Target: pentapeptide repeat protein from the Terrabacteria group.

Target sequence: MKKLQILQAYASGQRDFQQAALHQADLEEVNLQQANLSSADLSSADLSHANLSGANLSRANLSNADLTNADLRSADLSEVNLIGANLSGAKLGRANLFQADLRSAILTDADFTGANLEDVDLSGADLSGTNLRTAELSKAASSHGVSRRWVSWSGH

Starting minibinder sequence: SEEEVRKFLAGALELKSNQVKRMIDEGILKNLEEIKELINLIMIMVKQKLRKRGVSEEDAEEKVKELYRQLFARIMKYLEERAKQ

A model of the two together, with the target as the first chain:
């Protein structure tokens, strides 16, 4: 699906893009706030600088996607596949990441204020420069012991 | 903008080499074919970004071929070093 096509649908009032086939889509800088993208295939998509605030991305495939500087505040990212995704500088405030798979994701300088990190898999992720506090990290750390790599963020 | 392109390509090489190594360490990439497939996907995205920066199709293809060579070489060297452990 091309950038113009999705923008035209969104501008016409369409919000339901559930299960959309958007593998490798060029969605840089798009506004899809509050869109329903649940279960969409967004693997390897370029979503850098996109506005996805309040979007439903639950169970979406975002593996290897570029989400650099994306706005994901209050997004539903529960059970999302973010393996190998680039979320550098992303705004994830109040996002729901319950049971998200973030293995080997780049999360440098991402903002997790108020995010739900329960049961996330952060194995191999780069958390440099994040604003995660000990209490927020403990929710992820308690989820399966997968946070042994949390010590590399050295937030203390 | 040629300086911006050079900086972008150097940054992409460093960032993606480190990420691919972490994916190997985590068992996400299990063999050479999967590594090559991921590198090809990376090149598709880099080419798109170069084109948006005004780089011609021909020049973007040339830069992506060189980036592929550099990234693949770094990953193969890493696999050789990992095998010694």
């Amino acid at each position: 699906m091309k950038k113009l096509q999705i923008l035209q649908a969104y501008a016409s009032g369409q919000r339901d893009f559930q299960q959309a086939a958007l593998h490798q889509a060029d969605l840089e800088e798009v506004n899809l706030q509050q869109a329903n993208l649940s279960s969409a295939d967004l693997s390897s998509a370029d979503l850098s600088h996109a506005n996805l605030s309040g979007a439903n991305l639950s169970r979406a495939n975002l593996s290897n996607a570029d989400l650099t500087n994306a706005d994901l505040r209050s997004a539903d990212l529960s059970e999302v596949n973010l393996i190998g995704a680039n979320l550098s500088g992303a705004k994830l405030g109040r996002a729901n990441l319950f049971q998200a798979d973030l293995r080997s994701a780049i999360l440098t300088d991402a903002d997790f204020t108020g995010a739900n990190l329960e049961d996330v898999d952060l194995s191999g992720a780069d958390l440099s420069g994040t604003n995660l506090r000990t209490a927020e990290l403990s929710k992820a750390a308690s989820s399966h012991g997968v946070s042994r790599r949390w010590v590399s963020w050295s937030g203390h | 903008s040629e300086e911006e392109v050079r900086k972008f390509l150097a940054g992409a090489l460093e960032l993606k080499s480190n990420q691919v190594k972490r994916m190997i360490d985590e068992g996400i990439l299990k063999n050479l074919e999967e590594i090559k497939e991921l590198i090809n996907l990376i090149m598709i995205m880099v080419k798109q970004k170069l084109r948006k920066r005004g780089v011609s199709e021909e020049d973007a293809e040339e830069k992506v071929k060189e980036l592929y060579r550099q990234l693949f070489a770094r990953i193969m060297k890493y696999l050789e070093e990992r095998a010694k452990q």

All structures are computer models, and all effects on binding are predicted from them, not measured.

## Round 1: positions 23, 38 and 45

The binder takes three substitutions: Met23 to Leu, Leu38 to Glu and Met45 to Glu. In silico, affinity declines sharply relative to the starting design. Met23 originally rests on target Gly84, Leu38 grazes Asn64 and Met45 lies against Asp66, but the variant cannot be placed reliably. Glu45 may be repelled by Asp66, although the three effects cannot be separated.

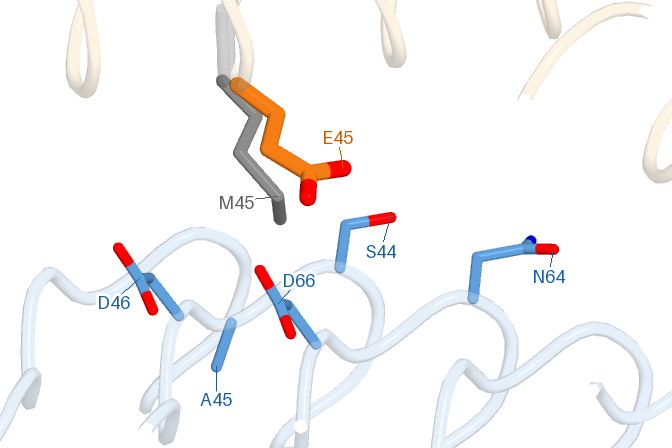
Met45 to Glu, overlaid on the earlier pose, with the old side chain gray, the new one orange and target residues, including Asp46 and Asp66, blue. The close-ups each come from a single predicted structure, whose polar contacts are dashed; the text counts only contacts that most of the models share.

## Round 2: position 28

Ile28 to Lys changes a binder loop. Predicted affinity goes far down. Ile28 sits against target Ile83 and Arg103, and no dependable binding mode emerges with lysine. Trading a hydrophobic contact for a positive charge beside an arginine is the likely cost.

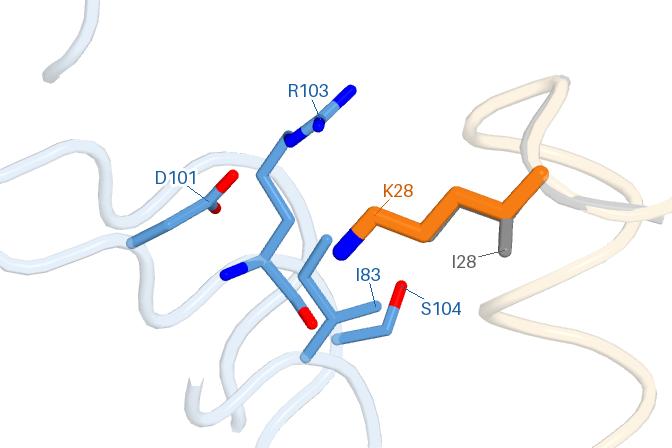
Ile28 to Lys, overlaid on the earlier pose, with target Ile83 and Arg103.

## Round 3: position 15

With Leu15 to Val in the binder's first helix, the interface is predicted to bind worse. Leu15 makes a hydrophobic contact with target Ile106. The shorter valine may not reach it, though the variant's placement is too uncertain to tell.

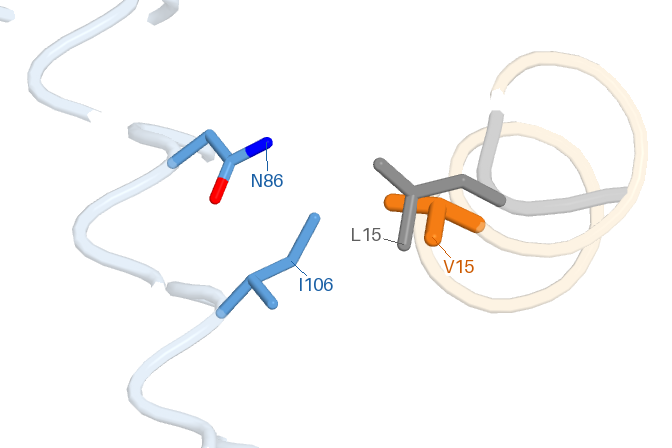
Leu15 to Val, with target Asn86 and Ile106.

## Round 4: position 22

The substitution is Arg22 to Ile, also in the first helix. Computed affinity falls far below that of the starting design. Arg22 hydrogen-bonds to the backbone of target Gly124 and, through its own backbone, to Ser104. The variant has no well-defined pose; a branched, nonpolar side chain probably suits this polar patch poorly.

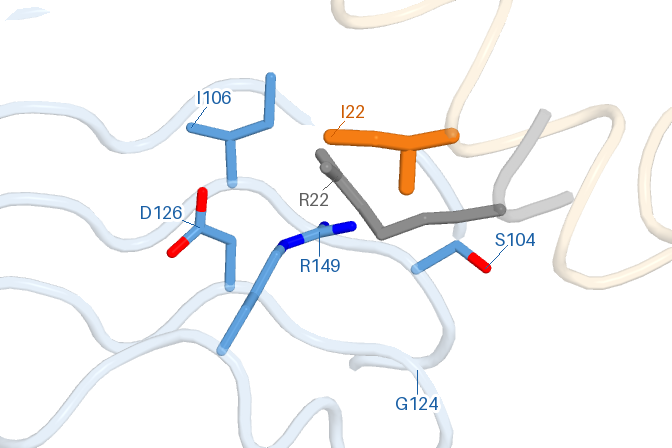
Arg22 to Ile, with target Ser104, Gly124 and Asp126.

## Round 5: position 38

Leu38 to Ser alters the binder's second helix. Predicted affinity goes down. Leu38 only brushes target Asn64, and the variant's position is unresolved, so the contacts explain little. Serine's smaller size or weaker tendency to form helices could contribute.

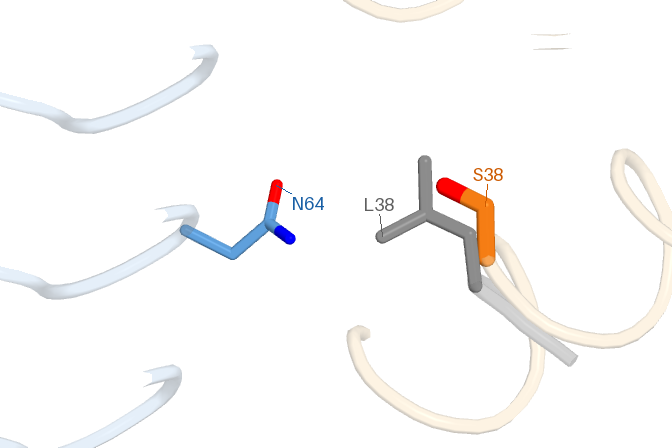
Leu38 to Ser, with target Asn64.

## Round 6: position 41

With Leu41 to Glu in the second helix, the modelled interface binds better. Leu41 hardly reaches target Gln24 and Ser44, whereas Glu41 hydrogen-bonds to Ser44. Giving that serine a polar partner appears to outweigh the loss of a hydrogen bond between binder Gln19 and the backbone of target Ala85. Glu41 is carried forward.

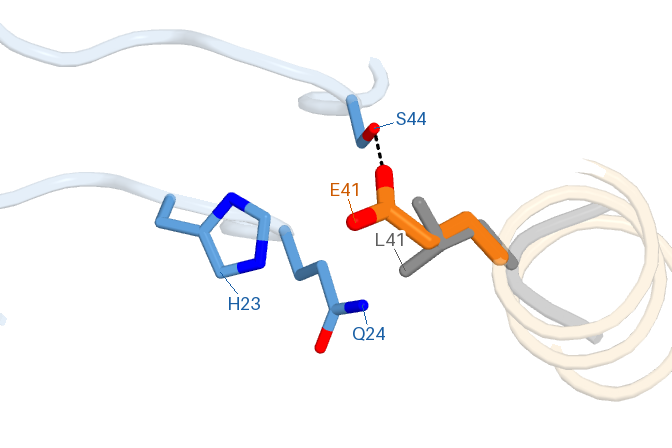
Leu41 to Glu, with target His23, Gln24 and Ser44.

## Round 7: positions 19, 38 and 52

This round combines Gln19 to Leu, Leu38 to Phe and Lys52 to Thr. In silico, affinity declines steeply relative to the best design so far, and no trustworthy pose remains. Leucine cannot reproduce the side-chain hydrogen bonds from Gln19 to the target backbone at Gly84 and Ser104. Nor can threonine replace the salt bridges from Lys52 to target Asp26, Glu28 and Asp46. Either loss could matter, as could a bulky ring where Leu38 meets target Asn64.

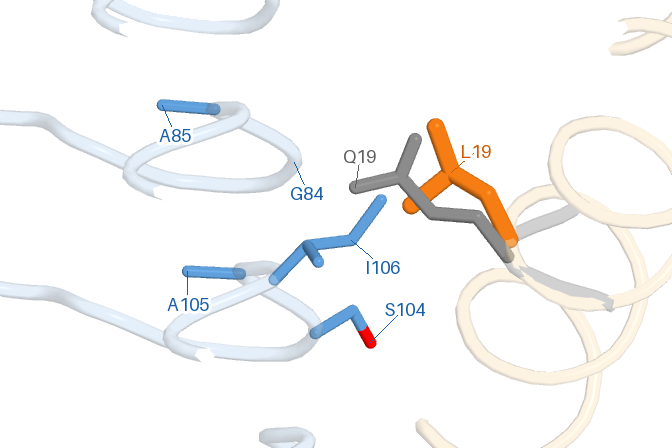
Gln19 to Leu, overlaid on the earlier pose, with target Gly84, Ser104 and Ile106.

## Round 8: position 26

Glu26 to Asp shortens a side chain in the binder's first helix. Predicted affinity drops a long way. Glu26 lies along target Ser123 and Gly124, while the variant finds no clear placement. Since the charge is unchanged, lost reach is a plausible cause.

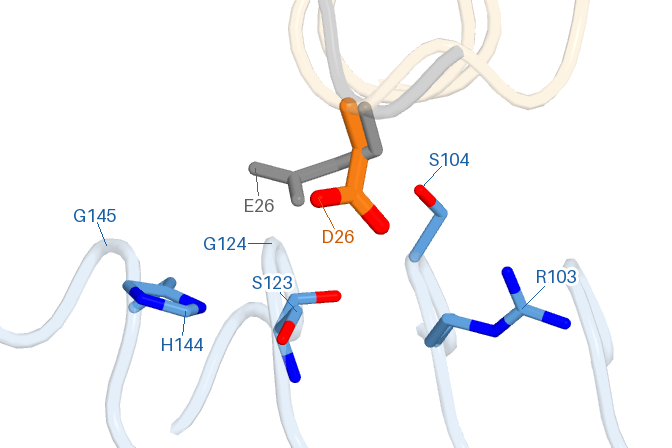
Glu26 to Asp, with target Ser123 and Gly124.

## Round 9: position 22

With Arg22 to Gln, the interface is expected to bind about as well as before. The hydrogen bond to the backbone of target Gly124 gives way to packing against Ser104 and Gly124. Taken with the isoleucine result, this suggests that a long polar side chain serves here even without a charge. Arg22 stays.

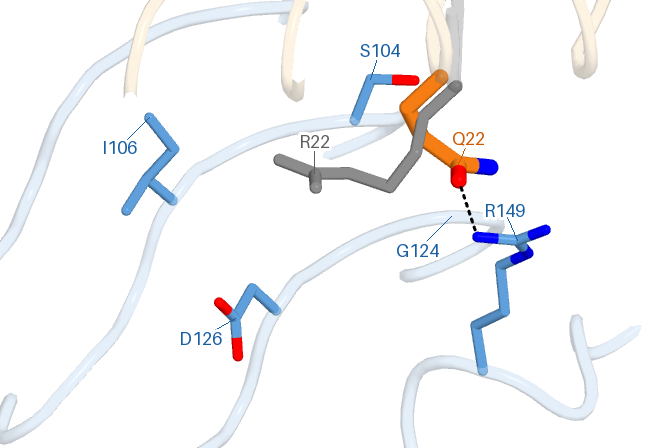
Arg22 to Gln, with target Ser104 and Gly124.

## Round 10: positions 22, 28 and 41

The substitutions are Arg22 to Lys, Ile28 to Gly and Glu41 to Gln. Computed affinity is far lower than for the best design so far, and the complex is poorly defined. Glycine removes the side chain that meets target Ile83 and Arg103, while the other changes may disturb hydrogen bonds to target Gly124 and Ser44. Round 2 makes the loss of Ile28 a suspect, but it is not isolated here.

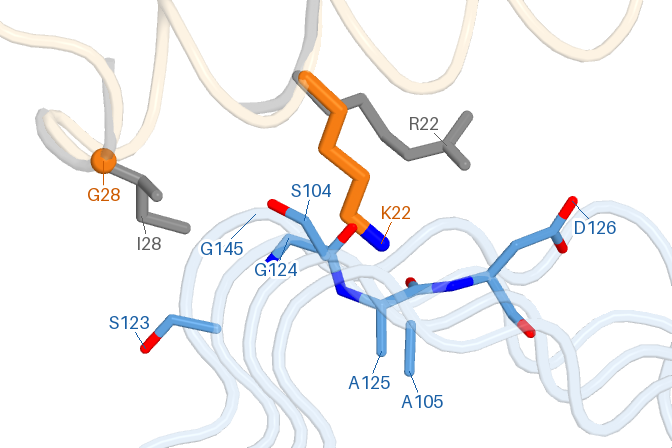
Arg22 to Lys and Ile28 to Gly, overlaid on the earlier pose, with target Ser104, Ser123 and Gly124.

## Round 11: position 26

For Glu26 to Asn, predicted affinity goes down. Asn26 still touches target Ser123 and gains a hydrogen bond to its backbone, but loses the contact with Gly124. As with aspartate, the side chain seems too short, and the new bond evidently does not compensate.

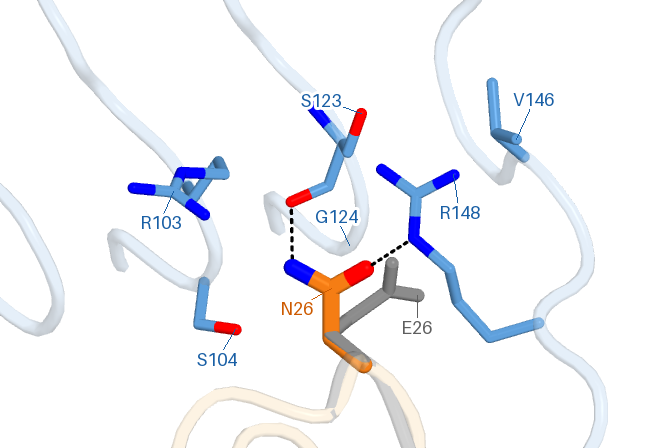
Glu26 to Asn, with the old binder overlaid on the new pose, near target Ser123 and Gly124.

## Round 12: position 48

With Gln48 to Tyr in the second helix, the modelled interface binds far worse. Gln48 makes only glancing contact with target Gln24 and Asp26. Tyr48 hydrogen-bonds to Asp26 and presses against Asp26 and Asp46, so the contacts alone do not explain the decline. The ring may strip water from these carboxylates without balancing their charge.

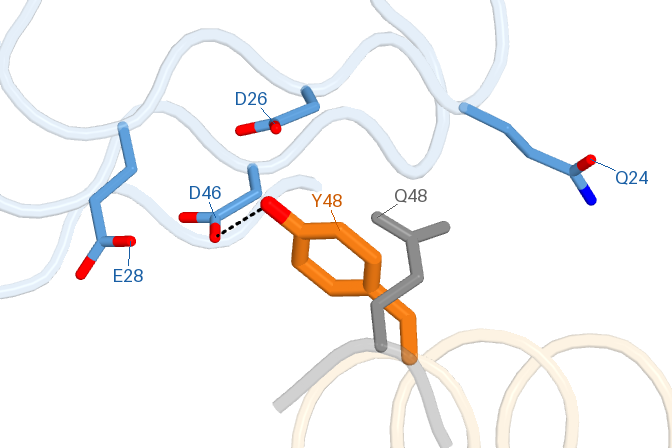
Gln48 to Tyr, with target Gln24, Asp26 and Asp46.

## Round 13: position 41

The substitution is Glu41 to Asp. In silico, affinity is roughly on par with the best design so far. Asp41 hydrogen-bonds to target Gln24 instead of Ser44, which suggests that either acid can find a partner on this polar surface. Glu41 stays.

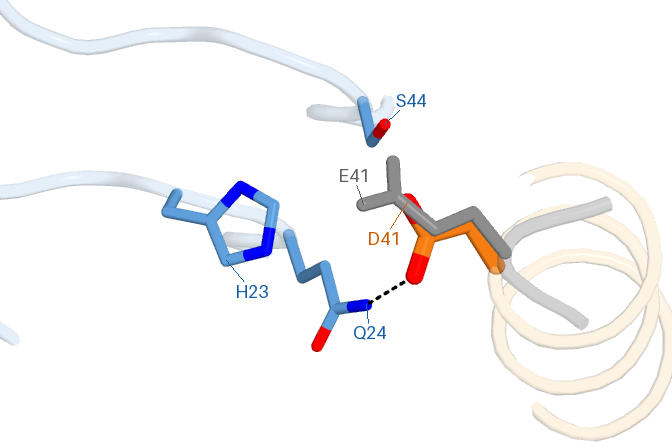
Glu41 to Asp, with target Gln24 and Ser44.

## Round 14: positions 26, 38 and 44

Glu26 to Gln, Leu38 to Arg and Ile44 to Lys are made together. Predicted affinity stays about the same. Gln26 keeps the contacts with target Ser123 and Gly124, consistent with length mattering more than charge. Arg38 and Lys44 preserve packing against target Asn64 and Gln24, respectively, and add hydrogen bonds to them. Gains and losses could be cancelling, and none of these substitutions is kept.

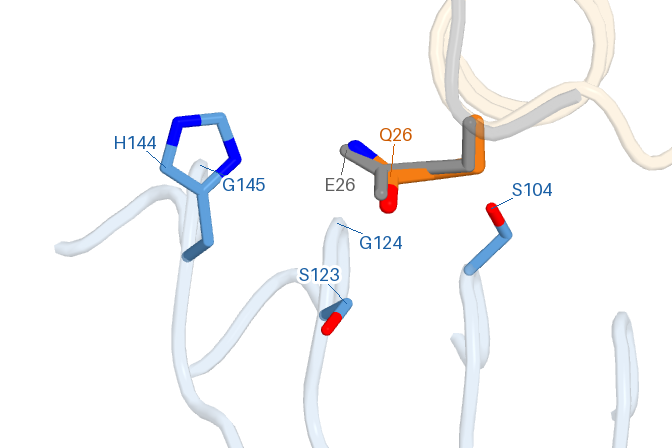
Glu26 to Gln, with target Ser123 and Gly124.

## Round 15: position 45

With Met45 to Asn in the second helix, the interface is predicted to bind much worse. Met45 lies across target Ser44 and Asp66, whereas Asn45 only hydrogen-bonds to the Ser44 backbone. Methionine's long, nonpolar side chain seems worth more than that bond, a reading that also fits the glutamate in round 1.

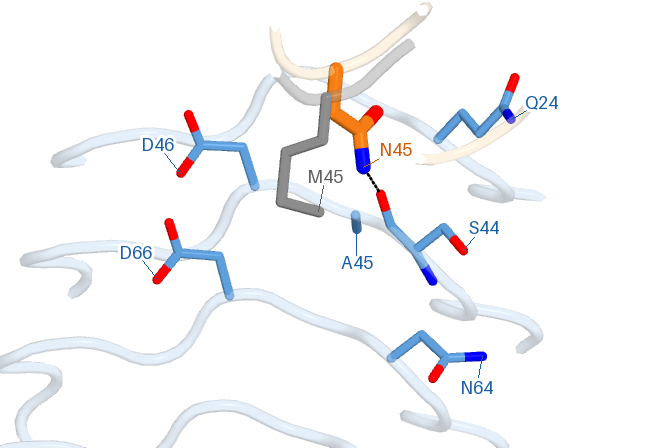
Met45 to Asn, with target Ser44 and Asp66.

## Round 16: position 48

The substitution is Gln48 to Arg. Computed affinity improves over the best design so far. Where glutamine scarcely meets the target, Arg48 hydrogen-bonds to the Gln24 backbone and rests against Asp26. Unlike tyrosine, it is flexible and positive, which probably suits this acidic patch, although no salt bridge is seen. Arg48 is carried forward.

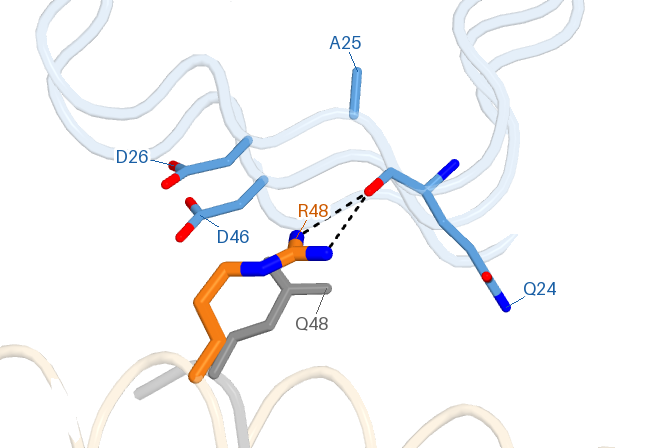
Gln48 to Arg, with target Gln24, Asp26 and Asp46.

## Round 17: positions 20, 72 and 77

Val20 to Ile in the first helix accompanies Phe72 to Leu and Lys77 to Glu in the third. Predicted affinity goes up. None of these residues touches the target consistently, before or after, so the contacts offer no explanation. The binder's internal packing or overall charge may be involved, but no single substitution can be credited. All three are kept.

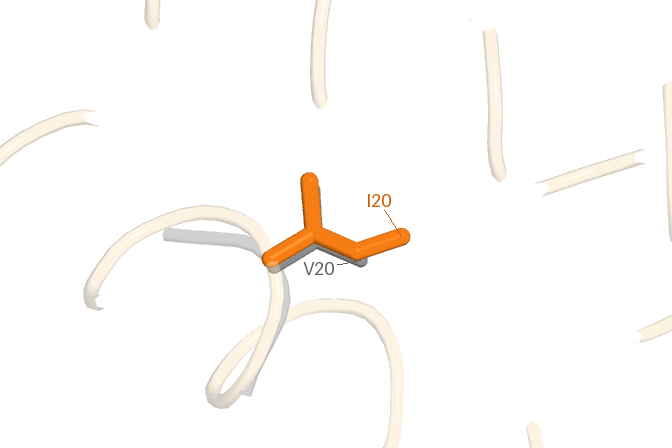
Val20 to Ile, with no target residue close enough to be drawn.

## The resulting design

The best design overall comes from round 17 and carries Val20 to Ile, Leu41 to Glu, Gln48 to Arg, Phe72 to Leu and Lys77 to Glu. It is predicted to bind far better than the start, with a confidently modelled interface.

Final sequence: SEEEVRKFLAGALELKSNQIKRMIDEGILKNLEEIKELINEIMIMVKRKLRKRGVSEEDAEEKVKELYRQLLARIMEYLEERAKQ

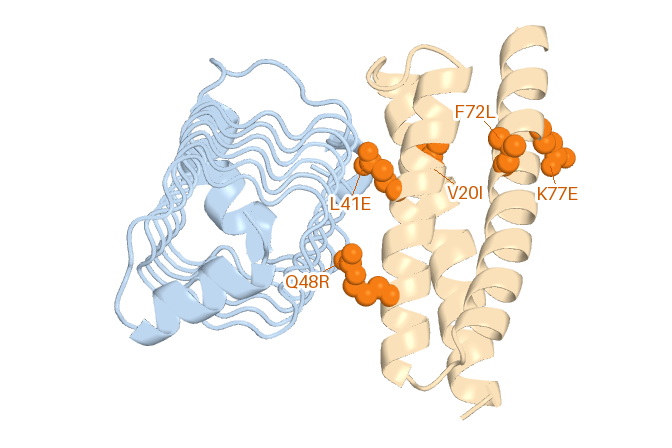
The whole final complex, with the target pale blue, the binder pale orange and side chains that differ from the start as orange spheres.

## What this target wants from a binder

Along the binder's first helix and the following loop, the predictions favor sizeable hydrophobic residues: Leu15 against target Ile106, and Ile28 against Ile83 and Arg103. They also favor long polar side chains near target Gly124, namely arginine or glutamine at 22 and glutamate or possibly glutamine at 26. Binder Gln19 and Met23 meet target Gly84 and Ser104, though neither is tested alone.

On the second helix, the predictions favor an acid at 41 that can hydrogen-bond to target Ser44 or Gln24, methionine at 45 against Asp66, and arginine at 48 beside Asp26. Binder Lys49 forms salt bridges with target Asp46 and Asp66, and Lys52 with Asp26 and Glu28, so positive charge looks suitable there, though its contribution is not isolated.

The predictions argue against shorter side chains at 15, 26 and 45, isoleucine at 22, lysine at 28, serine at 38 and tyrosine at 48. In these models, a new hydrogen bond is a poor trade when it costs existing packing.